# A minibinder against GDP-mannose pyrophosphatase

The target was GDP-mannose pyrophosphatase from Verrucomicrobiales, and its partner was a 70-residue minibinder. All structures and binding changes described here were computed, not measured.

Target sequence: MAQIISHHEGRFLSLREINDWEFVTRPNATGVVGIFAFTTDRQVILVEQYRRPVKSRVLEICAGLIGDEEDFANESITDCASRELIEETGFTAGKMSPLLNSPTAAGMTDEMTYFFLAEGCVKTGKGGGIGGEDIITHLVNLEDLSHFMKTKEQAGVLVDSKIHACLGAIHLLGQANAPK

Starting binder: NNEGNAIIPFRAMFEALVADPNTTVEELDAHRRNVKMVLAIKRKSGLDEPEEERQGQELIAAIEAEMARQ

Structure prediction before any mutation:
Amino acid sequence: MAQIISHHEGRFLSLREINDWEFVTRPNATGVVGIFAFTTDRQVILVEQYRRPVKSRVLEICAGLIGDEEDFANESITDCASRELIEETGFTAGKMSPLLNSPTAAGMTDEMTYFFLAEGCVKTGKGGGIGGEDIITHLVNLEDLSHFMKTKEQAGVLVDSKIHACLGAIHLLGQANAPK
Amino acid sequence: NNEGNAIIPFRAMFEALVADPNTTVEELDAHRRNVKMVLAIKRKSGLDEPEEERQGQELIAAIEAEMARQ
Repeated sequence: MAQIISHHEGRFLSLREINDWEFVTRPNATGVVGIFAFTTDRQVILVEQYRRPVKSRVLEICAGLIGDEEDFANESITDCASRELIEETGFTAGKMSPLLNSPTAAGMTDEMTYFFLAEGCVKTGKGGGIGGEDIITHLVNLEDLSHFMKTKEQAGVLVDSKIHACLGAIHLLGQANAPK
Repeated sequence: NNEGNAIIPFRAMFEALVADPNTTVEELDAHRRNVKMVLAIKRKSGLDEPEEERQGQELIAAIEAEMARQ
């Protein structure tokens, strides 16, 4: 059985190795939730924030770490998804359901992302993150989403791949449930 | 004041859940947990208000009573 070797243990990230393959892990988190959310008016809820590693603003779905909040110890992954949505966007889901699970970036990290579909979302709070984080919430009609993302790219905003992954997952669910 | 009160939309959502004959106890419990989450976030952020907190606890109790009613 291969041994995991530690090369560096940082404050939030650690560099480790298994069988001559270096990877990054978060030793104090069990994974990530990603929330693909729709308002009661059928608008997609997206967030935009500055991401230091890519030196740009990034358009994303709402997302957050699992198990990093001591005030919510023992919360389920589904409840974690609900909490992250409320904190970042100020929206509360009417229904929160699993959508897909995926490695975040399997060649680089052992992290898993657990994706949720949030339906019937209603504004119940301010959002914008805890501690004065600069998170902008966008409400985008699904029919306008492709154009909206293109416009953001032309303005120099990076568009995160998880938006496309969630759209694809929803499309595949529609095919599985189609008659005949 | 009540117009900026986060509990107002939660009560409206609860009333819709009660009106829907297909609502499950699990859905009511999820709503109850969401009310608790928002109150906890407000306390952590220093944005809690006594009247909002009171109304939130009243709503939690109403949801719990509906869950018990079956």

The site on the target comprised a helical stretch from T78 to I86 and E87, a segment running from T92 into a strand at G94 to M96, and loop residues around F72 and between G120 and I130. Each step mutated the best binder so far, called the parent, and was compared with it.

## Step 1. S45Q

For S45Q, the predicted outcome was a large gain of affinity. The starting binder could not be placed reliably on the target, whereas this variant could. Q45, in helix 2, only grazed target G129 and I130, too little to explain so large a change. The variant became the parent.

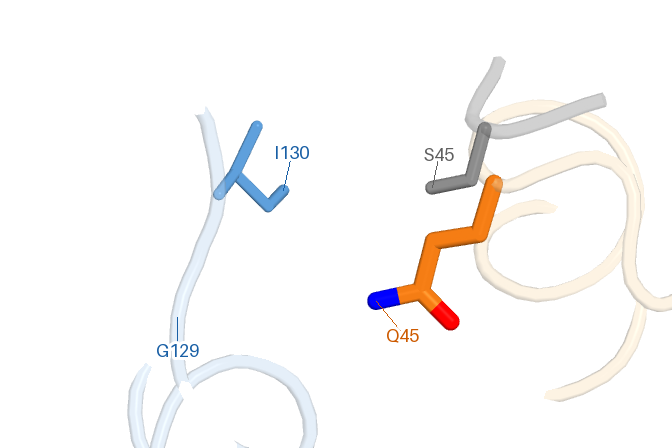
S45Q near target G129 and I130, with the old side chain in gray, the new one in orange and target residues in blue. Only one of the repeated predictions is pictured each time, with dashes for its possible hydrogen bonds; only those that persist from model to model count as bonds in the text.

## Step 2. E3P/A30F/M37I

Relative to the parent, E3P/A30F/M37I was predicted to bind better. Neither E3 nor A30 had made a lasting contact. Now P3, in the N-terminal loop, lay against target K123, T124 and G125, while F30, in helix 2, reached target S82 and A93 through M96. I37 kept methionine's contacts with target D79 and R83 but lost S82 and I86, and binder N34 gained a hydrogen bond to target S82. All three mutations were carried forward, although this step could not separate their effects.

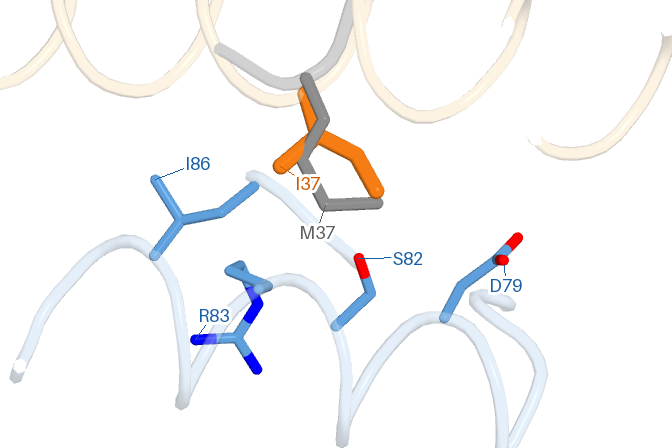
M37I beside target D79, S82, R83 and I86.

## Step 3. F30S

With F30S, the modelled complex seemed much more loosely bound. Serine held none of the ring's contacts with the target helix and strand, and binder N34 lost its hydrogen bond to target S82. The ring probably both buried surface and steadied its neighbours on helix 2. F30 was retained.

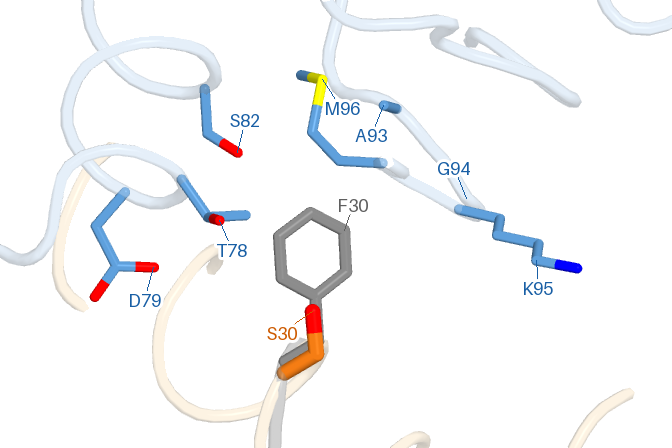
F30S with target T78, D79, S82 and A93 through M96.

## Step 4. P3H

P3H left predicted binding essentially as it was, and was not adopted. Histidine gave up proline's packing against target K123, T124 and G125, which suggested that this loop contact contributed little.

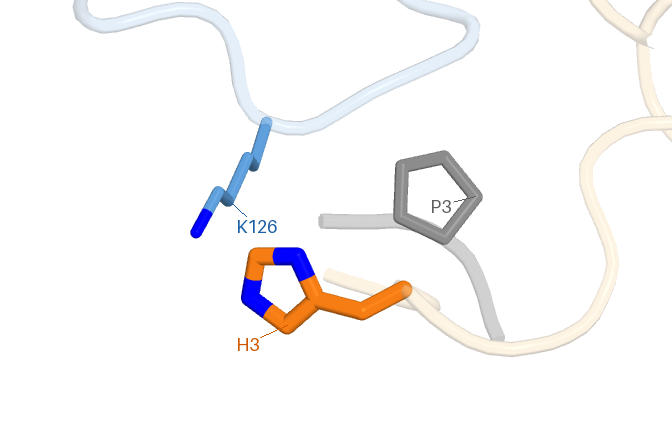
P3H near target K126, with the old binder laid onto the new pose.

## Step 5. N1K/P9W/F30I

For N1K/P9W/F30I, the computed outcome was a large loss of affinity, and the parent stood. K1 made no lasting contact, and W9, in helix 1, met target V122 where proline had met T124. I30 lost all of phenylalanine's packing, and binder N34 lost its hydrogen bonds to target S82 and the A93 backbone. The resemblance to F30S made position 30 a likely cause, but it was not isolated.

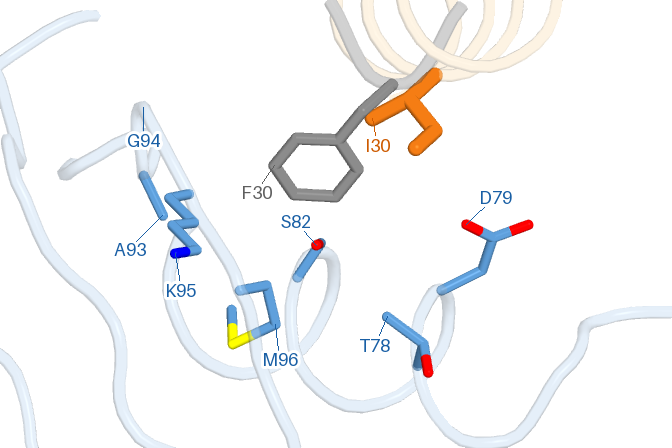
F30I with target T78, D79, S82 and A93 through M96.

## Step 6. N1D

Compared with the parent, N1D was expected to bind about the same, and it was set aside. Both asparagine and aspartate merely brushed target K123, so the added negative charge found no salt bridge.

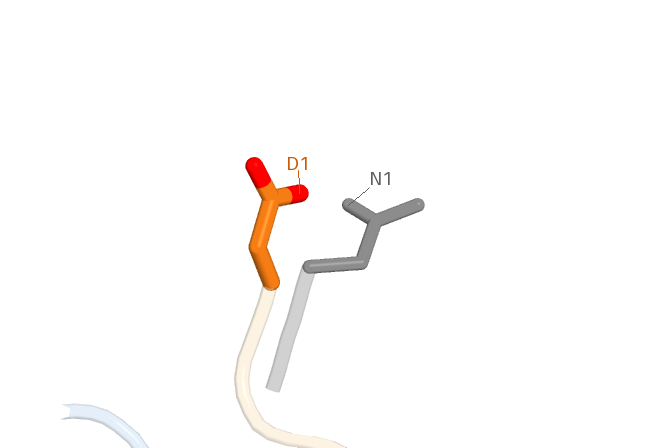
N1D, with no target residue close enough to be drawn.

## Step 7. N34D

With N34D, the predicted complex appeared far more loosely bound. In helix 2, aspartate kept the hydrogen bond to target S82 and the packing on T92, but lost the bond to the A93 backbone. An amide can donate a hydrogen bond to a backbone carbonyl, whereas a carboxylate cannot. The missing donor, perhaps with the cost of burying a charge, probably explained the loss. N34 stayed.

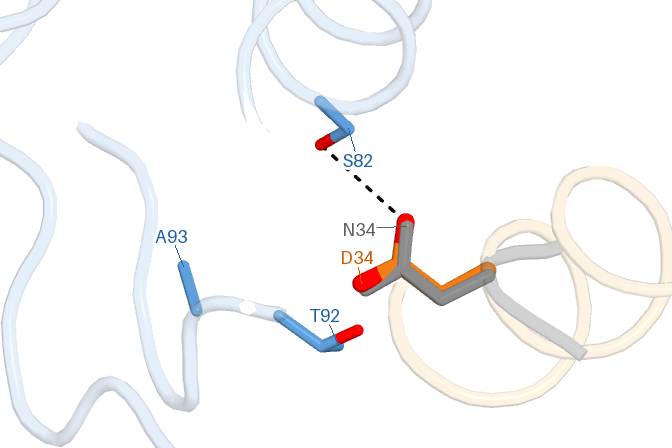
N34D among target S82, T92 and A93.

## Step 8. N2S

In effect, N2S left modelled binding unchanged. The shorter serine lost asparagine's contact with target K126, another sign that the binder's N-terminal loop bore little load. It was not carried forward.

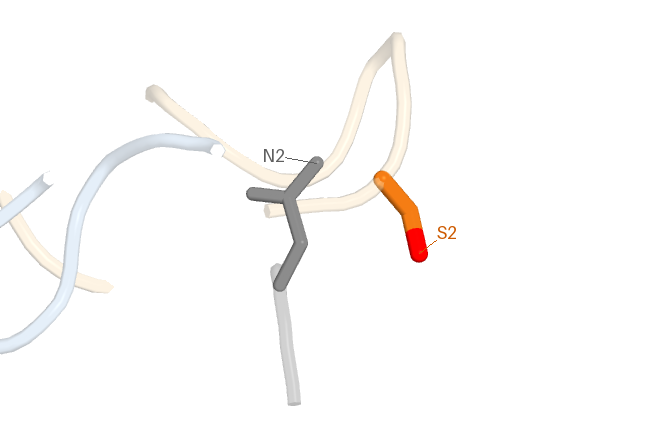
N2S, with the old binder laid onto the new pose and no target residue near enough to show.

## Step 9. F10H

For F10H, the prediction was no appreciable change in affinity, and the parent was kept. In helix 1, phenylalanine had rested on target T92 and T124. Histidine instead met target V122 and hydrogen-bonded to the K123 backbone, apparently an even trade.

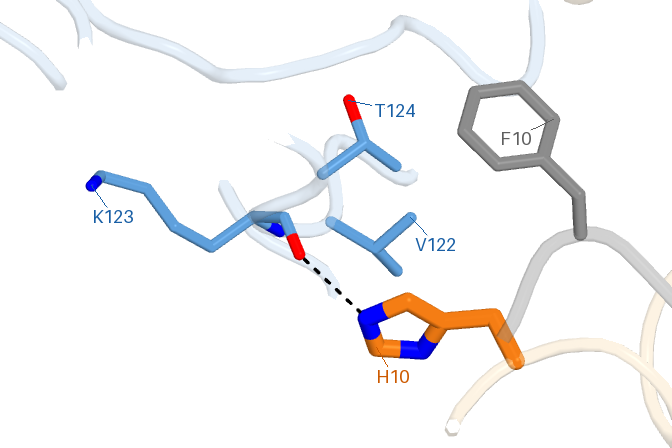
F10H with target V122, K123 and T124, the old binder laid onto the new pose.

## Step 10. R33P

Relative to the parent, R33P was predicted to bind worse, and it was dropped. Proline still touched target D79 but could not replace arginine's salt bridge to it. Lacking a backbone NH, it may also have distorted helix 2, where binder N34 lost its bond to target A93 and binder H31 gained one to the target G94 backbone.

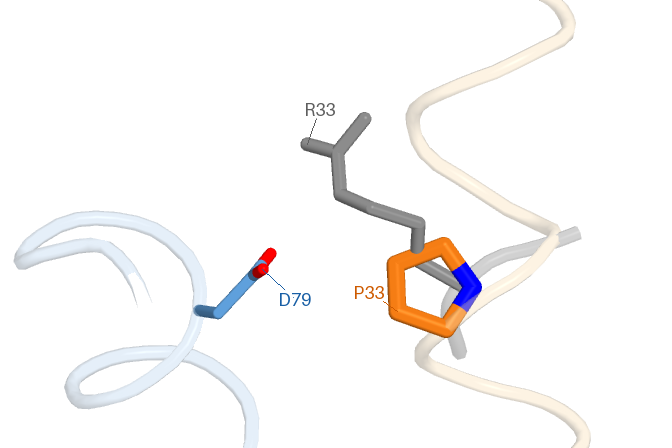
R33P beside target D79.

## Step 11. P9I/F30I/I37R

With P9I/F30I/I37R, the modelled complex seemed much more weakly held. I9 only skimmed the target loop on which proline had packed. R37 formed a salt bridge with target D79 and also lay against S82, R83 and I86. I30, however, again found no stable contact, and binder N34 lost both hydrogen bonds. Any benefit from arginine was hidden in the combination, which was discarded.

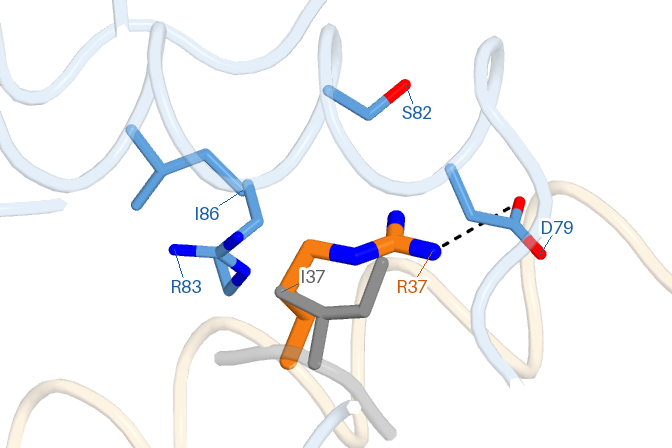
I37R beside target D79, S82, R83 and I86.

## Step 12. F30P

What F30P did was sharply reduce predicted binding. Proline lost the ring's hold on target S82 and A93 through M96, and both hydrogen bonds of binder N34 disappeared. Helix strain was possible, but the similar result with serine pointed to the missing ring. The parent was unchanged.

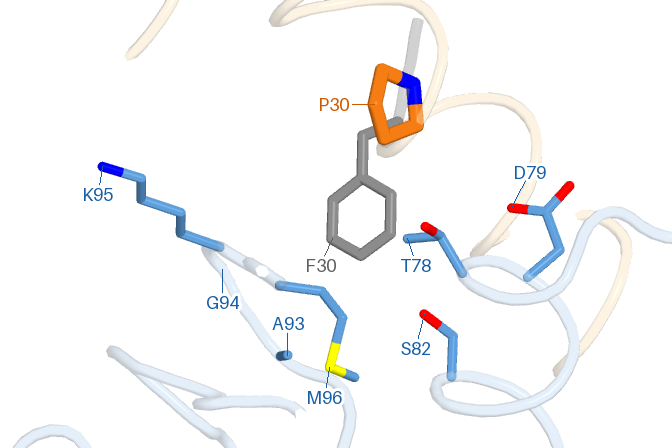
F30P with target T78, D79, S82 and A93 through M96.

## Step 13. F30K

For F30K, the predicted outcome was a loss of affinity. Lysine exchanged the aromatic packing for a salt bridge with target D79 and a hydrogen bond to S82, while binder N34 lost both of its bonds. The new polar contacts may explain why the loss was milder than with serine or proline. F30 stayed.

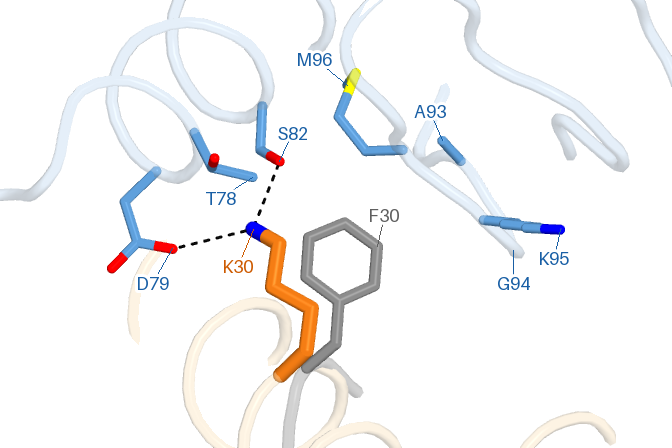
F30K with target T78, D79, S82 and A93 through M96.

## Step 14. F30Q/I37Y/I41M

Against the parent, F30Q/I37Y/I41M was expected to bind far worse, and it was not kept. It replaced three packing residues of helix 2, including I41, which had rested on target I86 and E87. No reliable binding arrangement emerged, so contacts could not apportion the loss.

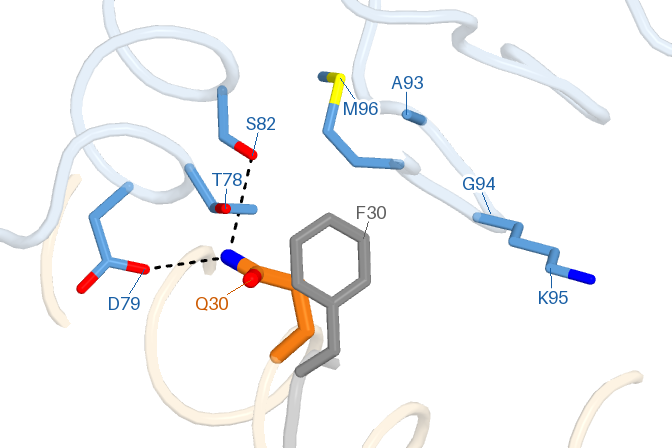
F30Q with target T78, D79, S82 and A93 through M96.

## Step 15. A40K

With A40K, the modelled complex seemed about as tightly bound as before. In helix 2, lysine preserved alanine's contact with target F72 and added packing and a backbone hydrogen bond at target D71. The cost of ordering a flexible side chain may have offset these additions. A40 was retained.

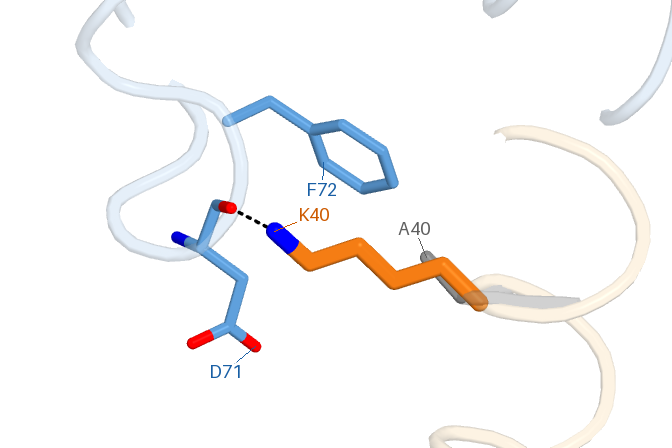
A40K beside target D71 and F72.

## Step 16. M13N

The effect of M13N was to reduce predicted binding. Methionine had extended from helix 1 onto target V122, which the shorter, polar asparagine scarcely reached. That valine probably needed a nonpolar partner of sufficient length, and M13 stayed.

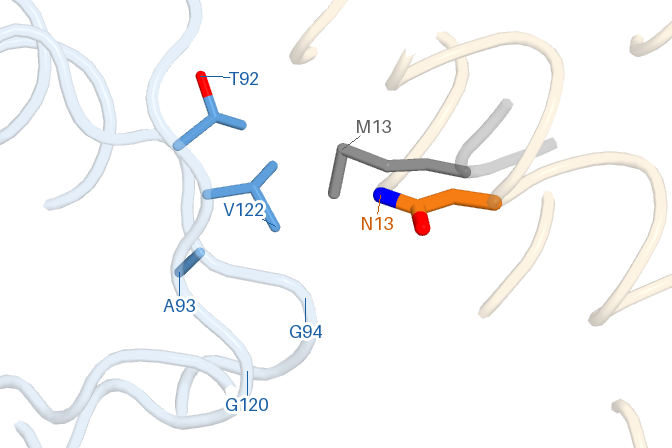
M13N with target T92, A93, G94, G120 and V122.

## Step 17. A6G

For A6G, the computed outcome was a loss of affinity, and the mutation was dropped. Alanine had only brushed target T124, whereas glycine formed a backbone-to-backbone hydrogen bond with it. The local contacts did not explain the loss, though glycine's flexibility may have destabilized helix 1.

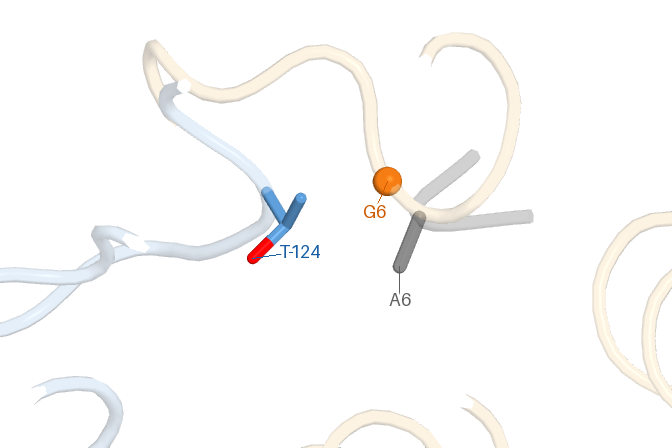
A6G beside target T124.

## Step 18. F10L

Relative to the parent, F10L was predicted to bind better, and it was adopted. Leucine packed against target T92 and T124, as phenylalanine had. Binder M13 gained contact with target T92, binder I37 shifted from target D79 to I86, and binder F30 lost target A93. The smaller aliphatic side chain may have let the helices settle better than either ring tried here.

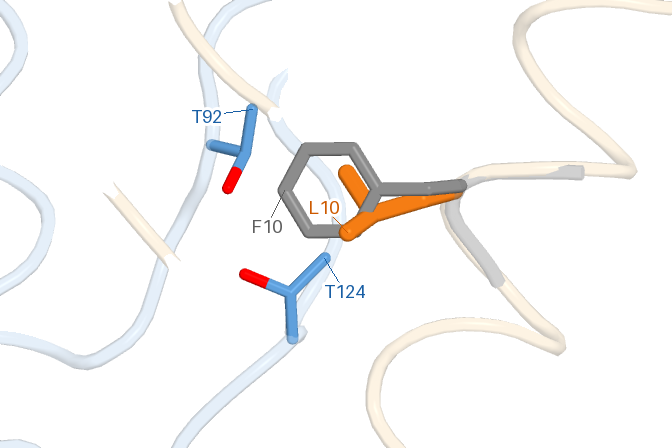
F10L with target T92 and T124.

## The resulting binder

The best design combined E3P/F10L/A30F/M37I/S45Q. It had a confidently modelled interface and was predicted to bind far better than the start.

Final sequence: NNPGNAIIPLRAMFEALVADPNTTVEELDFHRRNVKIVLAIKRKQGLDEPEEERQGQELIAAIEAEMARQ

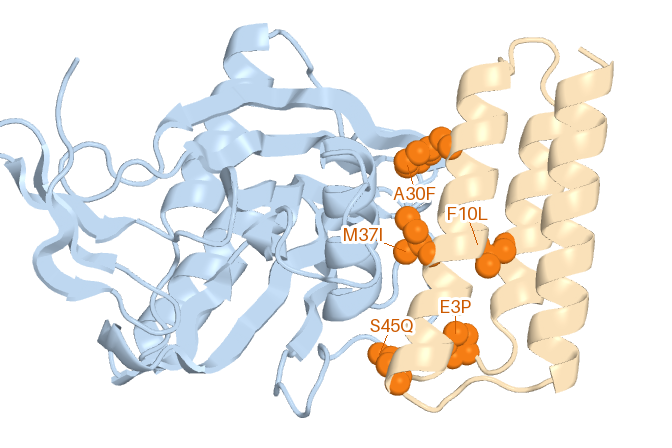
The whole final complex, with the target in pale blue, the binder in pale orange and side chains that differ from the start as orange spheres.

## What the target asks of a binder

The predictions favored an interface centred on binder helix 2, with phenylalanine at position 30 against target S82 and the G94 to M96 strand, and a neutral amide at 34 bonding to target S82 and the A93 backbone. Binder R33 supported this pair through a salt bridge to target D79. Glutamine was strongly preferred to serine at binder position 45, despite its modest contact. Binder I37, V38 and I41 covered target I86, and binder K44 paired with target E69, although none was tested alone.

On helix 1, the predictions favored leucine at 10 and methionine at 13 for nonpolar packing against target T92, V122 and T124. Binder positions 1 to 3 and 40 tolerated the single mutations tried. The changes to avoid, by these predictions, were removing the ring at 30, placing an acid at 34, putting a short polar residue at 13, and introducing proline at 33 or glycine at 6.